Biochemist: How does a small protein grip a site where strands need hydrogen-bond partners and greasy side chains lie among charged ones? Our target is a class I SAM-dependent methyltransferase from Actinomycetes, and the binder has 66 residues.

Target: MFSDDDAAALYDVLRRARRRADVEWVEGTAATAQWNAEFDVATMTSHAFQCLVTDAELRASLRAIRAALRPGGRFAFETRHPQARAWEDWNPSNVTEVTDAGGRPLHVWHEISGVDGEVVTFHGTTADPDGTPLRVDRTSLRFLDEATLDGFLTEADFEVEARYGDWARGPVTGRSREIITIAGRR

Starting binder: VKEKEIKLEPILYFARLSDDDDDDDIWDIIEEFMKAASENVIYVLDDGEYYVSEDSDFSANFRVKE

A model of the two together, with the target as the first chain:
Amino acid sequence: MFSDDDAAALYDVLRRARRRADVEWVEGTAATAQWNAEFDVATMTSHAFQCLVTDAELRASLRAIRAALRPGGRFAFETRHPQARAWEDWNPSNVTEVTDAGGRPLHVWHEISGVDGEVVTFHGTTADPDGTPLRVDRTSLRFLDEATLDGFLTEADFEVEARYGDWARGPVTGRSREIITIAGRR
Amino acid sequence: VKEKEIKLEPILYFARLSDDDDDDDIWDIIEEFMKAASENVIYVLDDGEYYVSEDSDFSANFRVKE
Repeated sequence: MFSDDDAAALYDVLRRARRRADVEWVEGTAATAQWNAEFDVATMTSHAFQCLVTDAELRASLRAIRAALRPGGRFAFETRHPQARAWEDWNPSNVTEVTDAGGRPLHVWHEISGVDGEVVTFHGTTADPDGTPLRVDRTSLRFLDEATLDGFLTEADFEVEARYGDWARGPVTGRSREIITIAGRR
Repeated sequence: VKEKEIKLEPILYFARLSDDDDDDDIWDIIEEFMKAASENVIYVLDDGEYYVSEDSDFSANFRVKE
């Protein structure tokens, strides 16, 4: 169960880790964002953009992000490049140890249920440390190539101002695992 | 244990910047924020709570809908 204390803790960690202490980040979602031209930067972190599975979700989210940005404002995010087939690493031999909000140690692993075009469907298992499953969740992520991603951005009145294949600002190549996008609001 | 269909919703972060911030400043601000996010994994269960997984294999800043 997620509490207000848990949300505040994550936000505080993100704030304290930043070199630019003068930058204040405001959290939201496409459904809750009601700002009109108030911000200079919007971002999604850790490939969250891929949670937008349908065209309708993509369009609605981009519209909400654009509305919240001032003219010339920027939306920055990262997605996994589909050529890298990152989902092939999502299997039960890759177990992650995590801690829930109450301090309980848990084990998490994933496995692929199917791949249908750009959409990868998988199961995530959360278990106690002895391996006893506590829950199994089924969900999907969408992997867009550059051309399709740019199509959605342009349709939503963004202009791609920068595109990188890594966090050293290298170009996207046939070996890139990431697509990093800086898109300007028109 | 019964499988649940869940829907993920991305978390957005917004900021205002100084008029003096240039493109390299914006890049640095974004990269720093992303590094901080990758170093902090919080699992949140139930009732529209956030599900945050480790960045190295399967990560996203999102919440569960439905």

Structural biologist: The binder pairs its second strand with target backbone and lays a helix alongside. All structures and binding effects here are computed, not measured, and may be mistaken. We compare each design with the reference, the best so far.

Biochemist: Does binding rise after D21V/W27E?

Structural biologist: Yes, it is predicted to rise. On the binder's helix, W27 lies against target Y164, W167, R169 and I180. Glutamate instead hydrogen-bonds to Y164 and forms a salt bridge with R169, so polar partners may suit this spot. Loop residue 21 trades a salt bridge with target R20 for contact with target D22. Either mutation could be responsible, and both enter the reference.

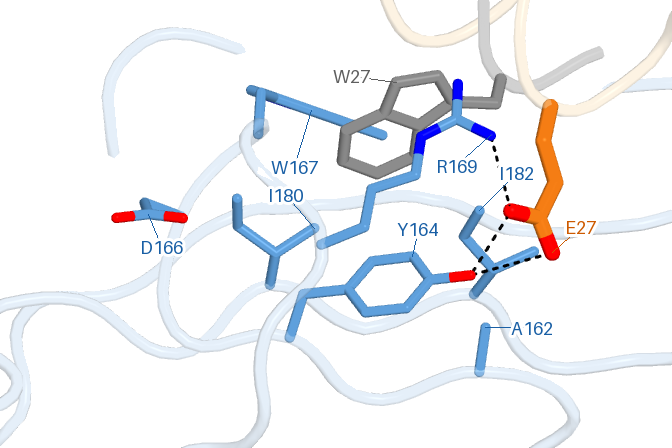
W27E near target Y164, W167 and R169, with the old side chain gray, the new one orange and target residues blue. Throughout, dashed lines are the polar contacts of just the one model drawn; the text follows the consensus of the predictions, so the two can differ.

Biochemist: With P10V/L17M, is binding tightened or loosened?

Structural biologist: Loosened, by the look of the model. In the first strand, valine keeps proline's contacts with target M44, A48 and L52 and adds C51. In the second, methionine loses leucine's side-chain contact with target D40. The pose shifts, so shape may matter beyond greasiness.

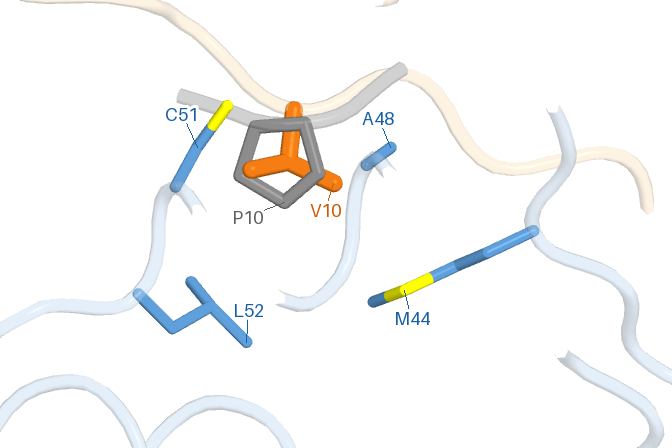
P10V among target M44, A48, C51 and L52.

Biochemist: Is the F14L/Y51E variant a stronger binder?

Structural biologist: No, it is expected to bind about as well. Leucine still meets target W35, F39 and A42, exchanging A68 for V26. Glutamate gives up tyrosine's contacts with target Y11 and D100. Both strand positions keep their backbone hydrogen bonds, which may explain the tolerance. The reference stands.

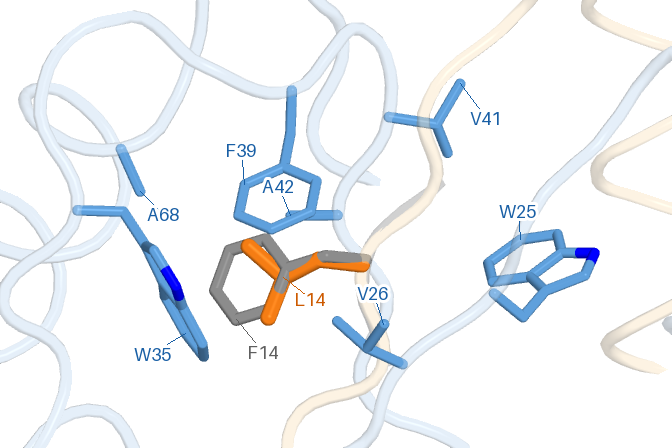
F14L beside target V26, W35, F39 and A42.

Biochemist: Does binding rise after S18R/I30V?

Structural biologist: No, the prediction stays flat. Loop residue 18 keeps its backbone pairing with target D22. On the helix, the shorter valine retains target V41 and A76 but loses W167 and I182, apparently at little net cost. Neither mutation is kept.

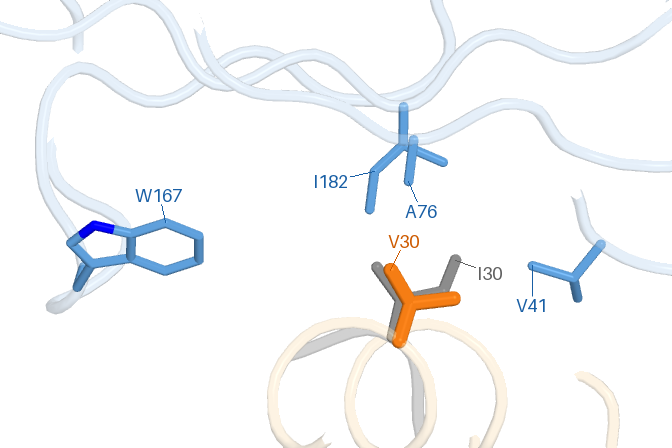
I30V with target V41, A76, W167 and I182.

Biochemist: Does F33I/N40I/S59H tighten or loosen the interaction?

Structural biologist: It loosens it greatly in the model. The helix's F33 spans target L14, A17, W25 and T45; isoleucine keeps only W25 of these, adding V13 and T43, and the pose moves. Loop residues 40 and 59 have little contact before or after, so I suspect the missing ring, though it isn't isolated.

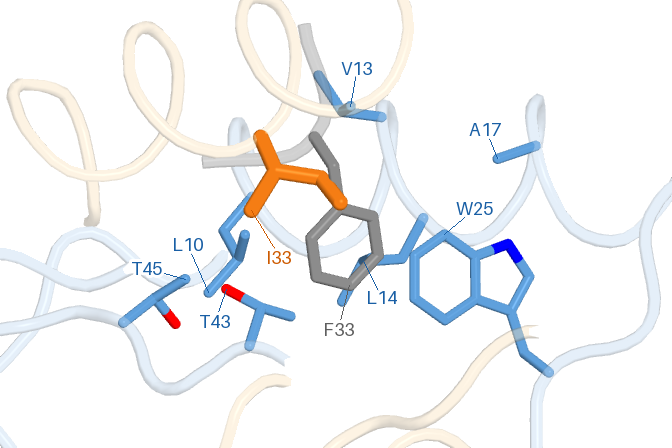
F33I near target V13, L14, A17 and W25.

Biochemist: Is I26P/F62Y a stronger binder?

Structural biologist: No, it is predicted to be weaker. I26 rests against target R74, which proline only grazes, and proline may also disturb the helix by removing a backbone NH. In the binder's last strand, tyrosine keeps target C51 and adds A48. The pose shifts, and binder E27 loses its hydrogen bond to target Y164.

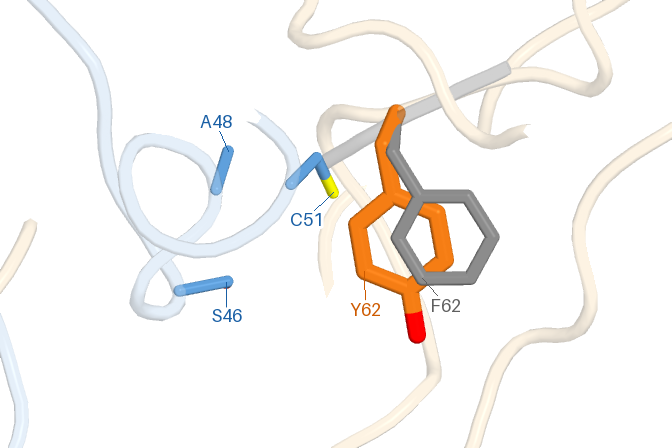
F62Y beside target S46, A48 and C51.

Biochemist: Does binding rise after M34L alone?

Structural biologist: No, computed binding falls. Both helix side chains meet target A76, F77 and W167, while leucine exchanges E78 for T43 and T45. Those contacts don't readily explain the loss, but flexible, unbranched methionine may fit better.

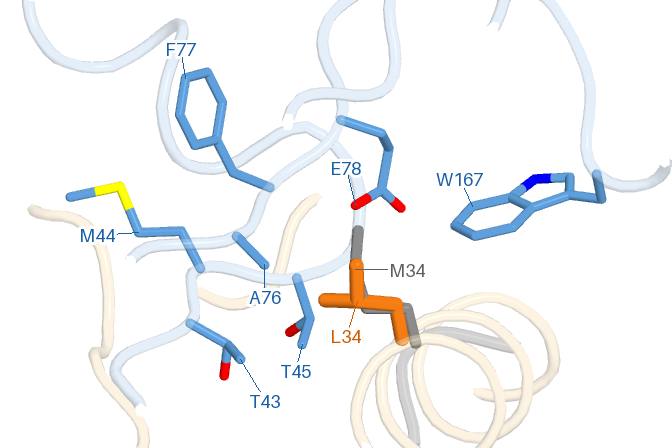
M34L amid target T43, T45, A76, F77 and W167.

Biochemist: With L8I/A36E/Y43F, is binding tightened or loosened?

Structural biologist: Tightened, according to the prediction. Helix residue 36 goes from brushing target V13 to a salt bridge with target R19. Strand residue 43 sheds its hydroxyl and settles against target V98, while isoleucine 8 keeps target C51 but loses T139. Charge pairing and nonpolar contact could both help. All three mutations join the reference.

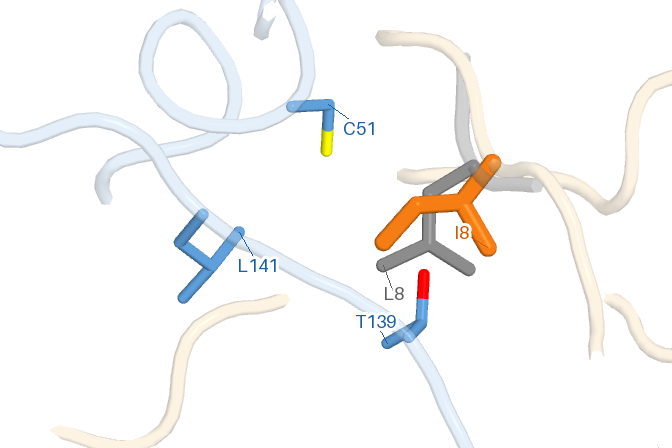
L8I near target C51, T139 and L141.

Biochemist: Is V1S/E5T/P10D a stronger binder?

Structural biologist: No, it is predicted to be far weaker, and the model cannot place it reliably. In the reference, V1 meets target P133, L134 and R135, E5 skims target R138, and P10 sits among target M44, A48 and L52. A carboxylate in that nonpolar patch is plausibly costly, but there are no trustworthy new contacts to check.

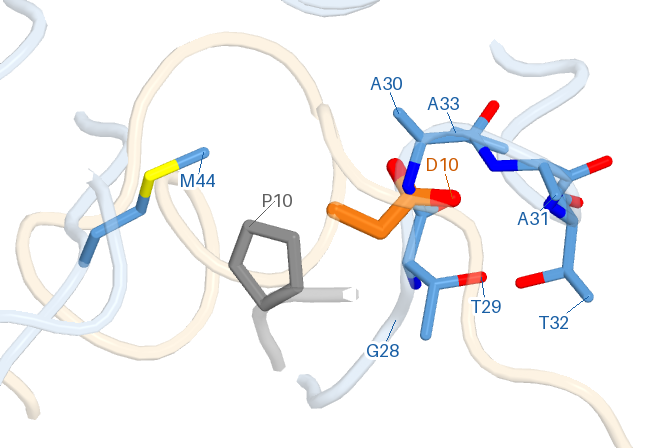
P10D laid onto the earlier design's pose, near target T29, A30 and M44.

Biochemist: Does binding rise after D47Y?

Structural biologist: No, it falls in the model. This loop aspartate forms a salt bridge with target R135, whereas tyrosine finds no lasting partner. Binder L45 also loses R135, so the charge probably helps hold this region in place.

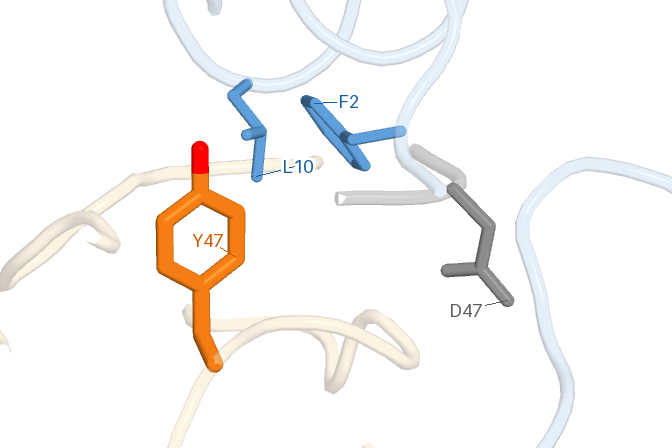
D47Y with target F2 and L10, the old binder laid onto the new pose.

Biochemist: Does V41P tighten or loosen binding?

Structural biologist: It is predicted to tighten it. Either loop residue only brushes target S46, but binder S38 now hydrogen-bonds to S46's side chain and backbone, although binder K7 loses its salt bridge to target E57. Proline may work indirectly, stiffening the loop beyond the helix. This becomes the reference.

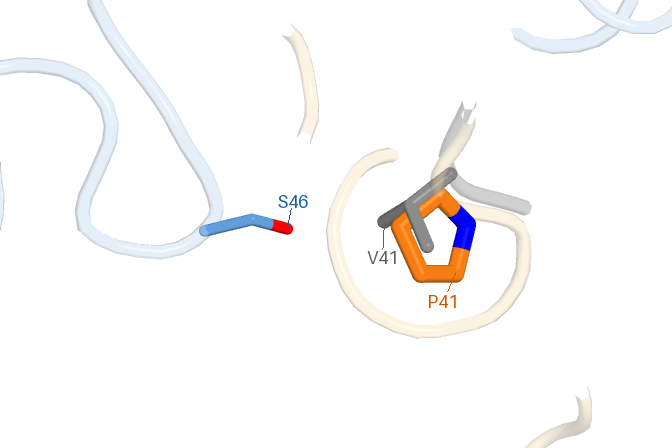
V41P beside target S46.

Biochemist: Is I8Y/L12N/K35I a stronger binder?

Structural biologist: No, weaker by prediction. Asparagine keeps the strand's backbone pairing with target G28 but loses leucine's contacts with target T29, A30, M44 and I65. Tyrosine 8 adds target T139, and residue 35 stays against target W167. The vacated, largely nonpolar patch is the likeliest cause.

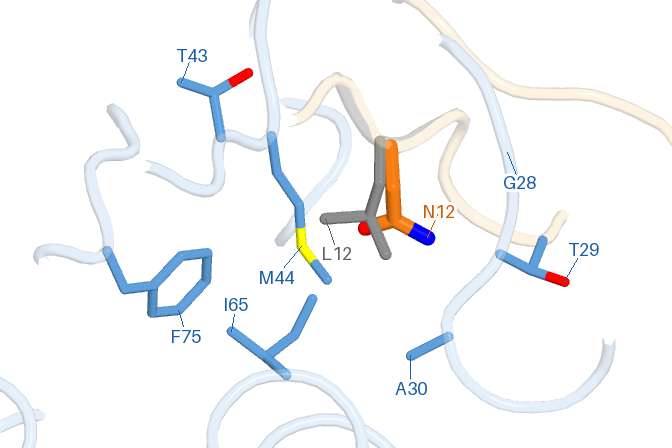
L12N with target G28, T29, A30, M44 and I65.

Biochemist: Does binding rise after D28A/F33T?

Structural biologist: No, it is expected to fall. Alanine removes the helix's salt bridge from position 28 to target R169. Threonine keeps target W25 but not V13 or A17. Either loss could matter, though both replacements of F33 give up A17.

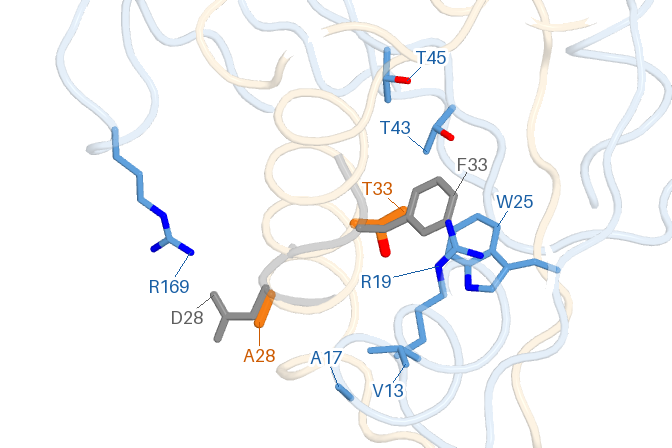
F33T and D28A with target V13, A17, W25 and R169.

Biochemist: With V52Y/R63N, is binding tightened or loosened?

Structural biologist: Sharply loosened, the model suggests. Strand residue V52 sits against target V98, which the bulkier tyrosine hardly reaches. Residue 63 stays marginal, near target T29. Binder S38 and D47 lose their bonds to target S46 and R135, respectively, so the disturbance seems to spread.

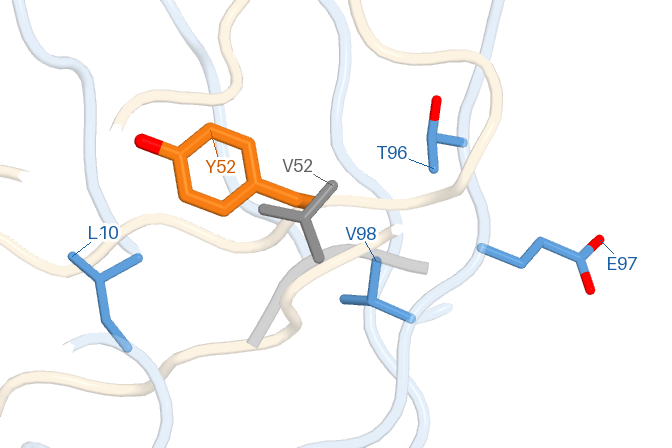
V52Y near target L10, T96, E97 and V98.

Biochemist: Is Y13H/D57L a stronger binder?

Structural biologist: No, its predicted binding is much weaker. On the second strand, Y13 covers target V13, L14, W25 and E27; histidine retains only W25, plus backbone pairing with target T43. Loop residue 57 loses its salt bridge and hydrogen bond to target R80 and meets target Y11 instead. The pose shifts, and either mutation could be to blame.

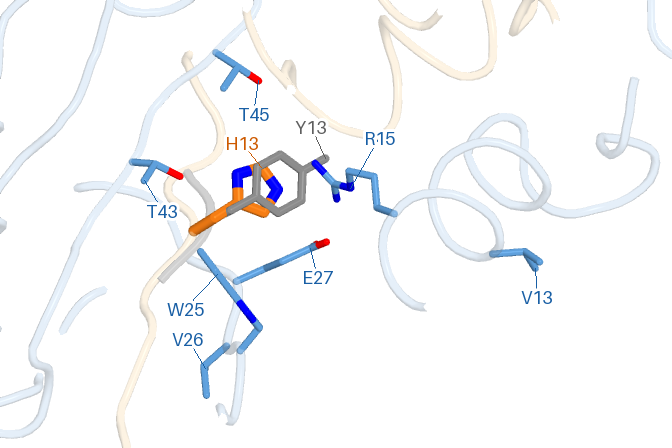
Y13H beside target V13, W25, E27 and T43.

Biochemist: Does binding rise after P10Y/V21H/I30F?

Structural biologist: No, it drops steeply in the prediction. Tyrosine hydrogen-bonds to target S61 but loses A48 and C51. Histidine leaves target D22, and phenylalanine loses target V41. The pose moves, perhaps because the rings are too bulky for positions 10 and 30.

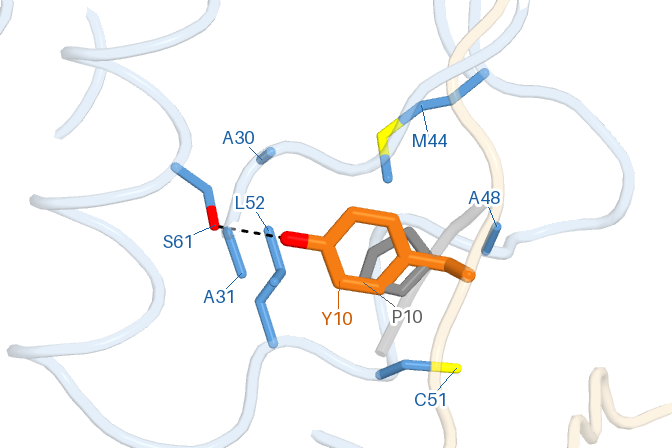
P10Y among target A30, M44, L52 and S61.

Biochemist: Does P10I/E27L tighten or loosen binding?

Structural biologist: It loosens it greatly, as modelled. Isoleucine keeps target M44, C51 and L52 but loses A48. Leucine touches target Y164 and R169 but cannot make glutamate's hydrogen bond to Y164. That fits a polar preference at 27, although proline is replaced too.

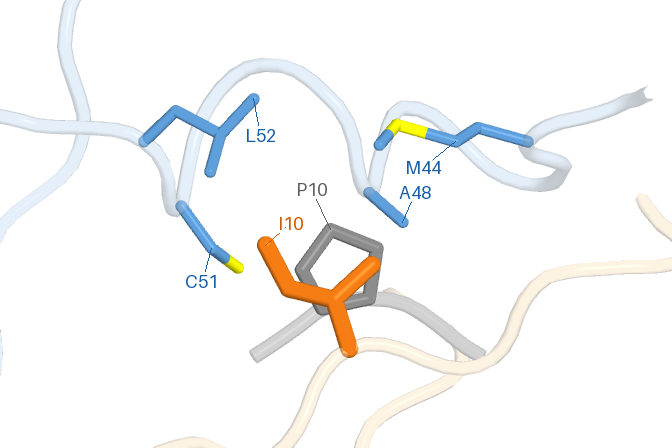
P10I with target M44, A48, C51 and L52.

Biochemist: Which design is best overall?

Structural biologist: The one carrying L8I/D21V/W27E/A36E/V41P/Y43F. Its predicted binding is far better than the starting binder's, and its interface is modelled with confidence, though the E36 salt bridge does not persist.

Final binder: VKEKEIKIEPILYFARLSDDVDDDDIEDIIEEFMKEASENPIFVLDDGEYYVSEDSDFSANFRVKE

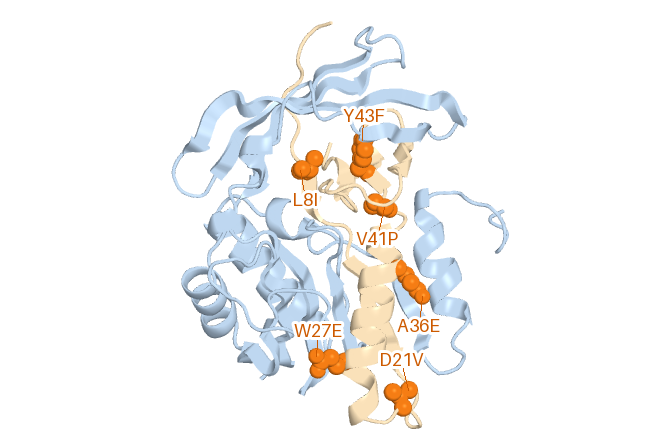
The final complex, with the target pale blue, the binder pale orange and side chains that differ from the start as orange spheres.

Biochemist: So what does this target want from a binder?

Structural biologist: The predictions favor a strand paired with target backbone through binder residues 12 to 16, with leucine at 12 toward target M44 and I65 and tyrosine at 13 against target W25. Position 14 appears to accept phenylalanine or leucine. On the helix, they favor isoleucine or valine at 30, phenylalanine at 33, methionine at 34, and glutamate at 27 facing target Y164. Elsewhere they favor proline at 41, a compact valine at 52, and aspartates at 47 and 57 for target R135 and R80.

They argue against polar residues in the greasy patches, large rings at 30 or 52, proline at 26, and stripping acids that face arginines. Every design replacing binder P10 fares worse, though always alongside other mutations. Only M34L, D47Y and V41P stand alone, so the other preferences are more tentative.